How do you cover a patch of greasy side chains that has charged groups all around it? That was the problem posed by this site on a heavy-metal-associated domain-containing protein from Larkinella, where helices and loops placed isoleucine, methionine and phenylalanine beside acidic and basic residues. All structures and outcomes here were predicted, with no experimental measurements behind them.

Target sequence: MSPQQEKLQQDAAEVLEKRMPFLNKNKEHTISVEPDATHLTVTGLDYEEEVILKEILRKEYGYANLK

Starting minibinder, 84 residues: LLRALKKLTLRRAENVAEEAGMDAELRGHVEGLRNALENSPPGRLQREVEKAFDKMIEKVKGNPEAAKKLKQIKDWFRRVLRLF

The predicted pose of the binder on its target:
């Protein structure tokens, strides 16, 4: 994984842990980052959860081009 | 995006209410939360939603886990709403 992919993955994990603590903790969440670090998916999130995760990453972590 | 926040907030609150045992009074407060989320003007949205949560929290205070979860959802809603 590239450094950009690793950083995005780490930031997404931090958001899930610290900014979305009410998620079902019994679910495993696997964060998959595309090679160009402009797209990610997280297992176990529904559409609304994914939308909010990405908006936090865009607005607070500076990933303005995140799809 | 605000729609996604509103839907997620309502769904989480409804799930907690179901876990706590939804009687007619609590169901009424959940409906009040839905109305606050759907119908409040932008300048009053946060206040109306937080008031609706406070009513639900008071109703379920005999279930500390449910009250804690509702408070967490309320605080999360406030924090994410500031992003918009």
């Amino acid at each position: 994984m590239s450094p950009q992919q690793e950083k995005l993955q780490q930031d997404a994990a931090e958001v899930l842990e610290k900014r979305m603590p009410f998620l079902n903790k019994n679910k495993e969440h696997t964060i998959s980052v595309e090679p160009d670090a402009t797209h990610l998916t997280v297992t176990g999130l529904d559409y609304e959860e994914e939308v909010i995760l990405k908006e936090i990453l865009r607005k607070e972590y500076g990933y303005a081009n995140l799809k | 995006l605000l729609r996604a926040l509103k839907k997620l907030t309502l769904r989480r609150a409804e799930n907690v209410a179901e876990e706590a045992g939804m009687d007619a009074e609590l169901r009424g407060h959940v409906e009040g939360l839905r109305n606050a989320l759907e119908n409040s003007p932008p300048g009053r949205l946060q206040r109306e939603v937080e008031k609706a949560f406070d009513k639900m929290i008071e109703k379920v205070k005999g279930n500390p886990e449910a009250a804690k979860k509702l408070k967490q959802i309320k605080d999360w809603f406030r924090r994410v709403l500031r992003l918009f």

Each design was made from, and compared with, the best one so far, which I call the template.

The first design, A4K/W76L, was inferior by the score. It added a positive charge to binder helix 1 and replaced a large aromatic side chain on helix 4 with leucine. Neither it nor the start could be placed reliably on the target, so no contacts explained the difference.

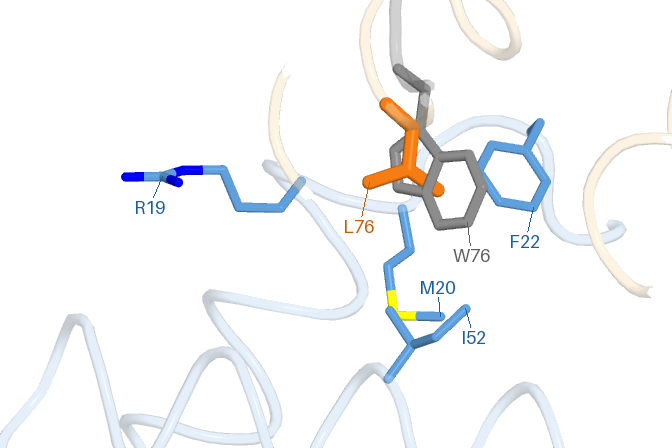
W76L beside target R19, M20, F22 and I52, with the old side chain in gray, the new one in orange and target residues in blue. Only one of the repeated predictions is pictured each time, with dashes for its possible hydrogen bonds; the text goes by what most predictions agree on, which may be fewer bonds.

L8M/W76F was predicted to improve binding and became the template. The binder now had a defined placement: M8 on helix 1 lay against target F22, E49 and I52, while F76 on helix 4 met target R19, M20, F22, I52 and I56. A flexible methionine and a smaller ring plausibly suited this largely hydrophobic surface, though neither could be credited alone.

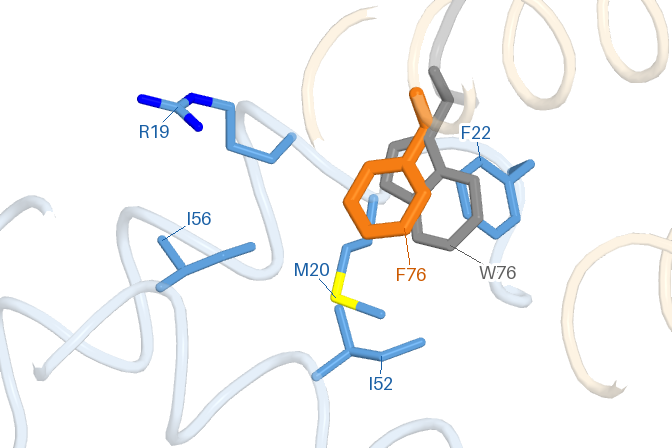
W76F with target R19, M20, F22, I52 and I56.

L1S, at the binder's N-terminus, was expected to enhance affinity greatly and was kept. Leucine had rested against target V51, I52 and E55, which serine only grazed. Elsewhere, binder A4 gained target I52, binder M8 gained target M20, and binder V80 shifted from target I52 to I56, while binder R79 lost its packing with target R19. Less bulk at the tip may have let both helices settle better.

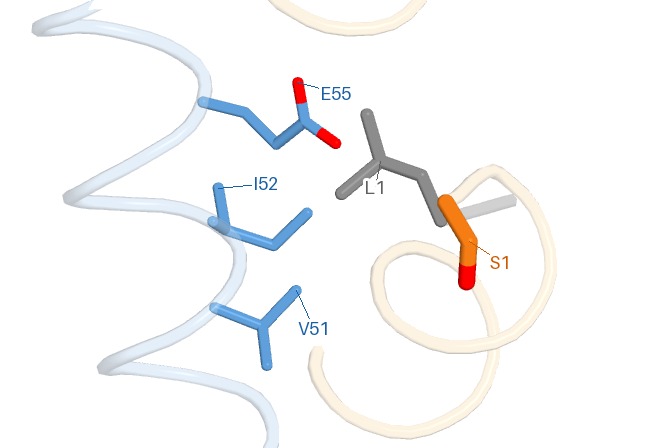
L1S with target V51, I52 and E55.

With R11Y/V80A, the prediction was for greatly impaired binding. In the template, R11 on helix 1 formed salt bridges with target D46 and E48, and V80 on helix 4 touched target I56. The variant had no dependable placement. A bulky ring beside the acids, reduced hydrophobic packing, or both could have been responsible.

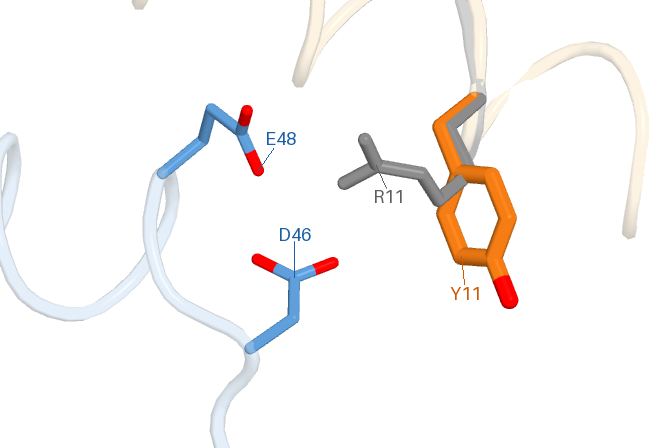
R11Y laid onto the template's pose, with target D46 and E48.

F84Q, at the binder's C-terminus, was superior by the score and was carried forward. Phenylalanine had only skimmed target I52 and K59, whereas glutamine hydrogen-bonded to target E55. The backbone of binder S1 also bonded to that glutamate, and binder V80 regained target I52. The benefit may have come from these contacts or from shedding a poorly buried ring.

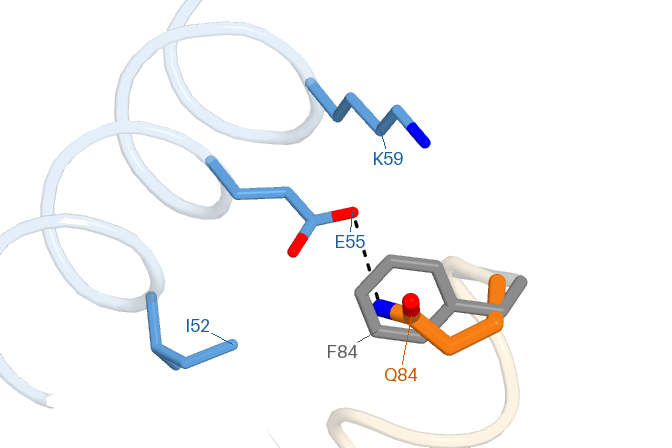
F84Q with target I52, E55 and K59.

V80K was expected to reduce affinity sharply. Valine had sat against target I52 and I56, and with lysine the binder could no longer be positioned with confidence. Two isoleucines offer nothing to compensate a buried charge, which was the likely difficulty.

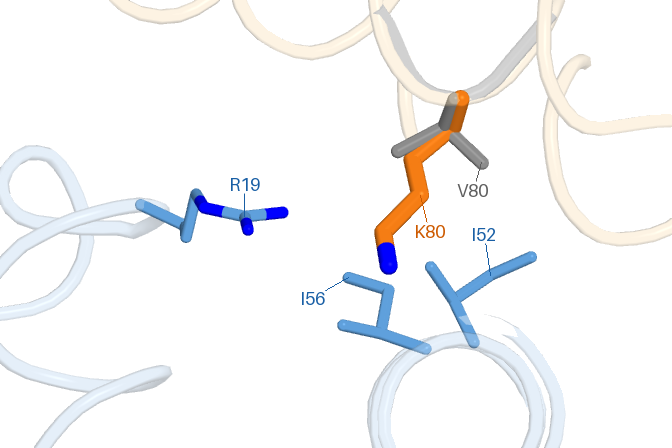
V80K laid onto the template's pose, with target R19, I52 and I56.

R12N/Q84L was predicted to improve binding, and both mutations entered the template. On helix 1, R12 had contacted target F22 and L23 and formed a salt bridge with E49, but it also lay near the target's positive K25. Asparagine kept the F22 contact and hydrogen-bonded to E49, perhaps relieving repulsion. Binder L84 leaned on target E55, although both hydrogen bonds to that glutamate disappeared, as did the contact between binder M8 and target M20. The two mutations' contributions could not be separated.

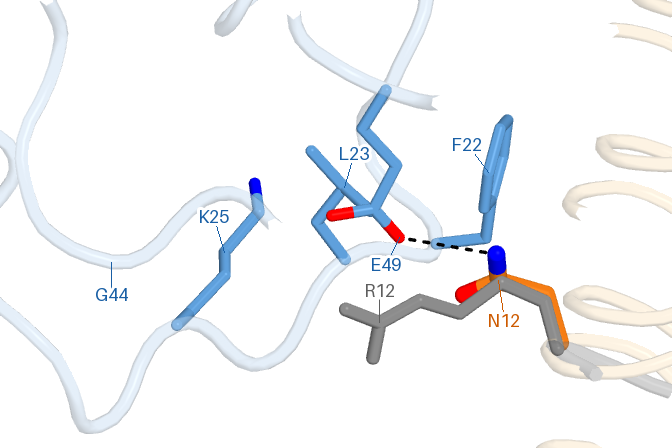
R12N with target F22, L23, K25 and E49.

S1Y was far inferior by the score. Where serine had made only light contact, tyrosine pressed against target V51 and E55 and hydrogen-bonded to target R58. Those added contacts did not explain the result, but it matched the earlier suggestion that bulk was unwelcome at this tip.

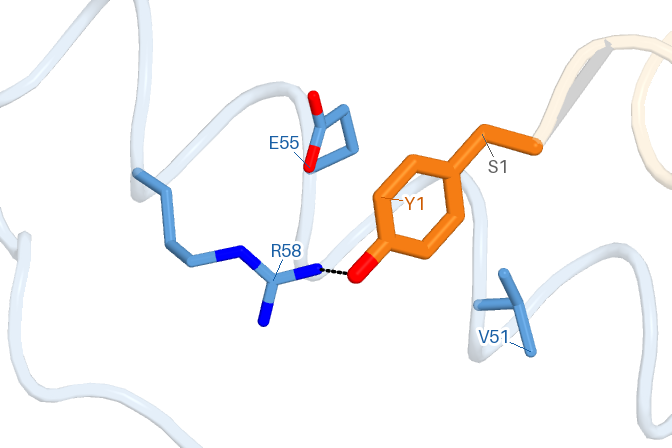
S1Y with target V51, E55 and R58.

L5V/R11M, both on helix 1, was predicted to impair binding severely. Binder L5 had touched target I52, and binder R11 had paired with target D46 and E48, but no reliable complex emerged for the variant. Valine is shorter than leucine and less favorable in a helix, so it may have contributed, although methionine could not be cleared of blame.

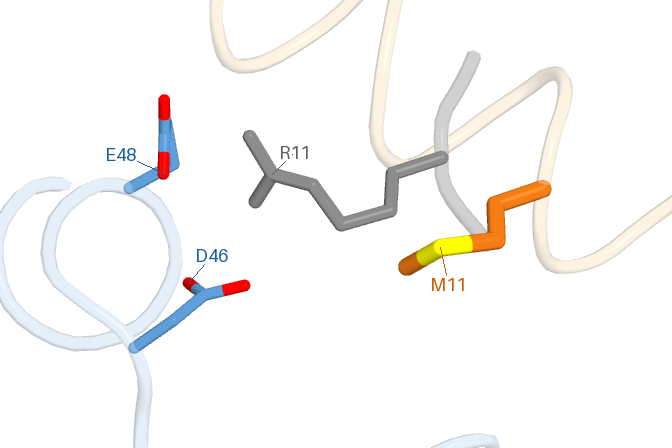
R11M with target D46 and E48.

N12Q/R79E left predicted affinity essentially unchanged, so the template stayed. Glutamine preserved asparagine's contacts with target F22 and E49. On helix 4, E79 turned a like-charge encounter with target R19 into a salt bridge. Binder M8 regained target M20, but binder L5 and Q72 lost target I52 and F22, respectively. Gains and losses may have cancelled.

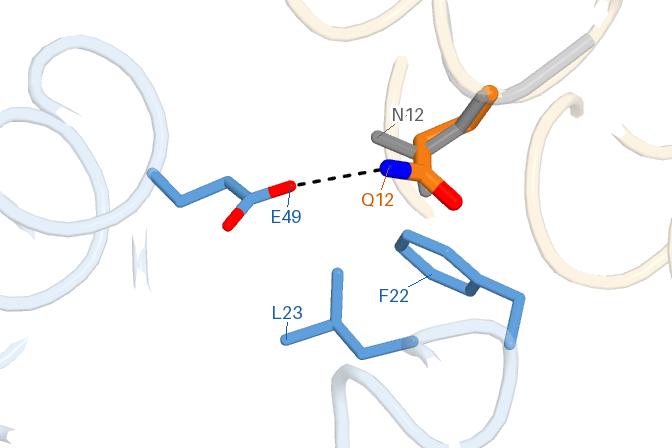
N12Q with target F22, L23 and E49.

For Q72M, on helix 4, a large reduction in affinity was expected. Glutamine had lain across both P21 and F22 of the target loop, while methionine reached only P21. That loss alone was an incomplete explanation, since the preceding design had also given up this F22 contact. Glutamine's polar amide may have mattered too.

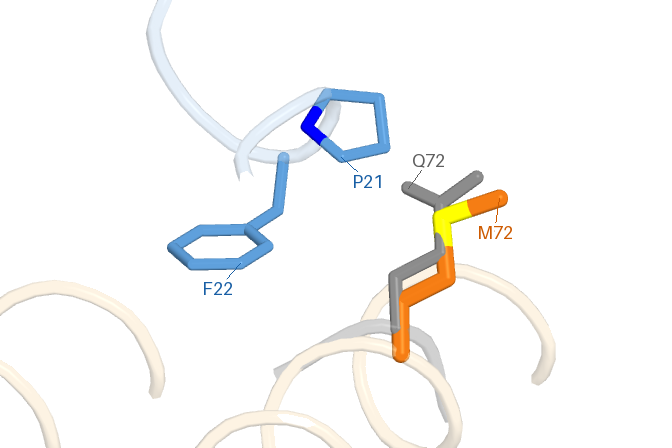
Q72M with target P21 and F22.

R11A scored about the same as the template and was not adopted. Alanine gave up the salt bridges to target D46 and E48 and made no persistent contact of its own. Those bridges therefore appeared dispensable. The earlier double mutants at this position more likely suffered from their partner mutations, or from what tyrosine and methionine introduced.

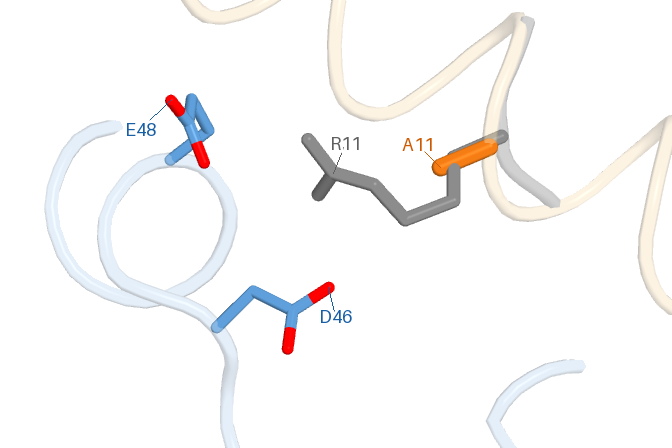
R11A with target D46 and E48.

L83R, near the end of helix 4, was predicted to impair binding. Leucine had nestled against target I56, K59 and E60, with a backbone hydrogen bond to K59. Arginine kept only E60, forming a salt bridge there, and approached the target's positive R19. Binder S1 recovered its backbone bond to target E55, but binder L5 and V80 lost target I52 and I56, respectively. The new polar contacts apparently could not repay the lost packing.

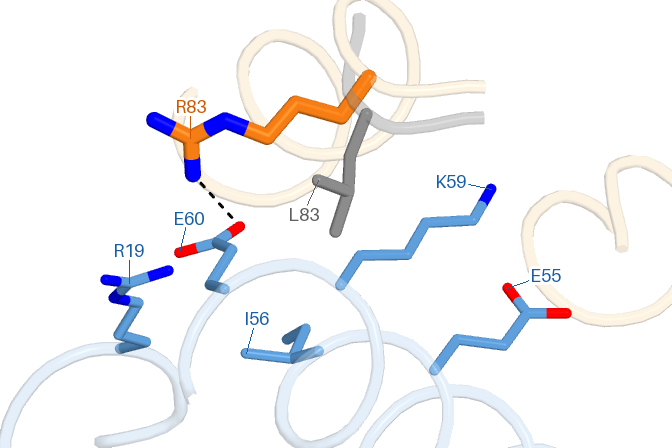
L83R with target R19, I56, K59 and E60.

M8L/V80I came out far inferior by the score. Leucine lost methionine's contact with target F22 and merely brushed E48, E49 and I52, while isoleucine retained valine's partners, target I52 and I56. Binder N12 lost its hydrogen bond to target E49, and binder A4 and Q72 lost target I52 and P21, respectively. Shorter reach at position 8 or crowding at 80 could have unsettled the interface.

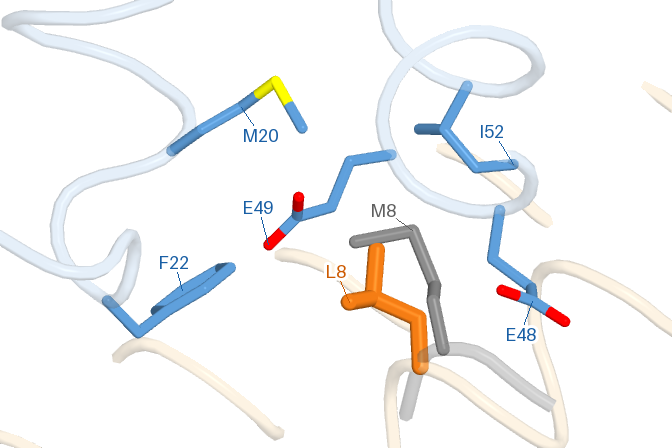
M8L with target F22, E48, E49 and I52.

M8L/A24E was expected to reduce affinity greatly. Position 24, on helix 2, made no lasting target contact with either side chain. L8 contacted target E49 and I52 but again missed F22, and binder N12 again lost its hydrogen bond. Binder L5 and Q72 also lost target I52 and F22, respectively. The repeated pattern pointed toward a need for methionine's reach, though neither design isolated M8L.

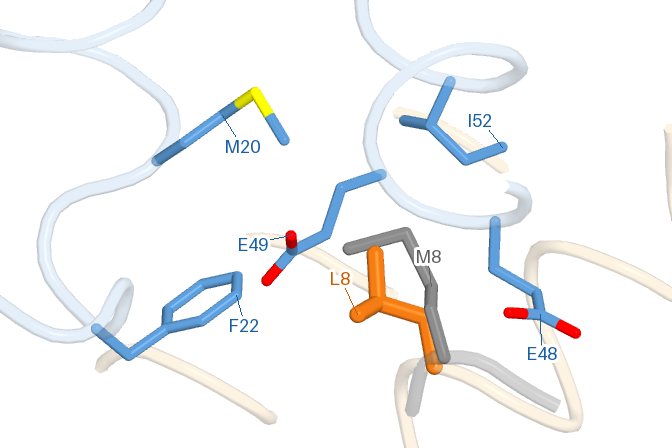
M8L with target M20, F22, E49 and I52.

F76R was predicted to impair binding drastically. Phenylalanine had occupied the middle of the site, among target R19, M20, F22, I52 and I56, and the arginine variant had no trustworthy placement. A positive charge was probably a poor match for a greasy hollow bordered by another arginine.

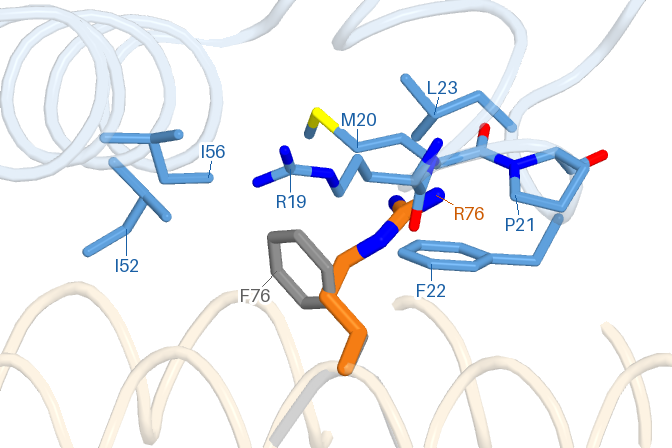
F76R laid onto the template's pose, with target R19, M20, F22, I52 and I56.

R11E/I73Y was much inferior by the score. E11 put a negative charge beside target D46 and E48, while Y73 on helix 4 contacted target F22 as isoleucine had. Binder N12 lost target F22 and E49, and binder A4 lost target I52, although binder S1 gained a hydrogen bond to target E55. Repulsion could explain why glutamate differed from the tolerated alanine, but the larger tyrosine may also have contributed.

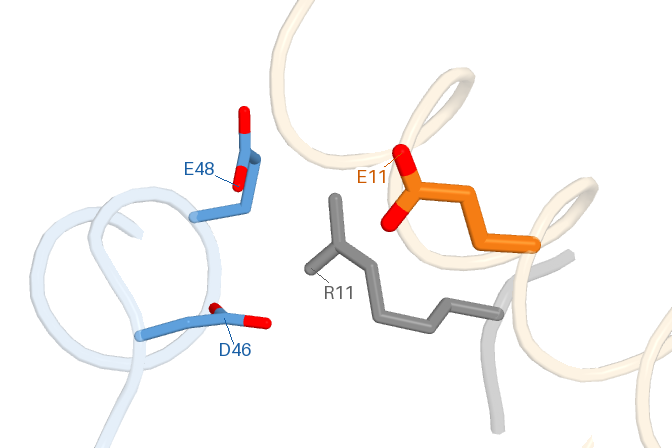
R11E with target D46 and E48.

S1E was expected to reduce affinity. Serine's glancing contacts with target V51, I52 and E55 gave way to a glutamate lying directly against E55. Like-charge repulsion, together with added size, was the probable cost.

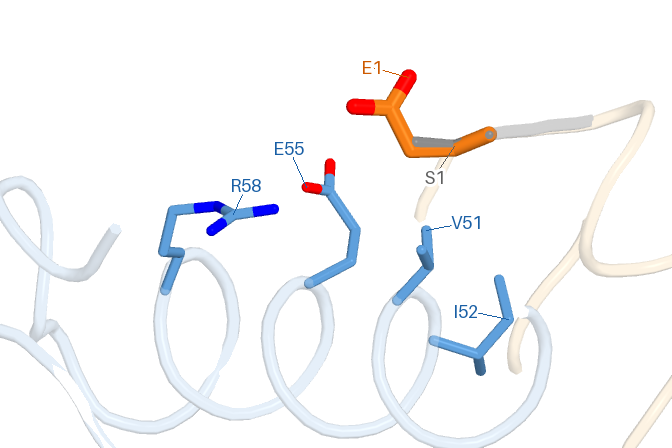
S1E with target V51, I52, E55 and R58.

The best design overall was the template established by R12N/Q84L. It carried L1S/L8M/R12N/W76F/F84L relative to the start, was far superior to it by the score, and had a confidently modelled interface.

Its sequence: SLRALKKMTLRNAENVAEEAGMDAELRGHVEGLRNALENSPPGRLQREVEKAFDKMIEKVKGNPEAAKKLKQIKDFFRRVLRLL

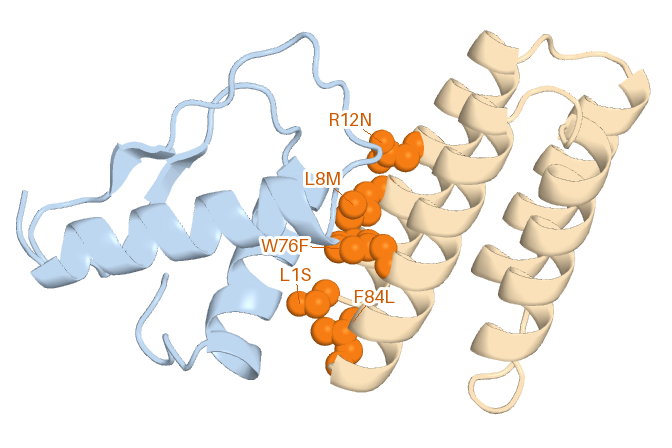
The whole final complex, with the target in pale blue, the binder in pale orange and side chains that differ from the start as orange spheres.

For this target, the predictions favored helices 1 and 4 closely covering the hydrophobic patch around target F22, I52 and I56. On the binder, that meant phenylalanine at 76, flexible methionine at 8, compact valine at 80 and leucine at 83, supported by A4, L5 and I73. At the rim, they favored a small serine at position 1, glutamine at 72 against the target loop, and a neutral amide at 12 to hydrogen-bond with target E49. Position 84 accommodated glutamine or leucine, and salt bridges from 11 or 79 brought no clear advantage. The predictions disfavored positive charges at 76, 80 and 83, bulk at position 1, and acidic side chains facing target E55 or, less certainly, D46 and E48.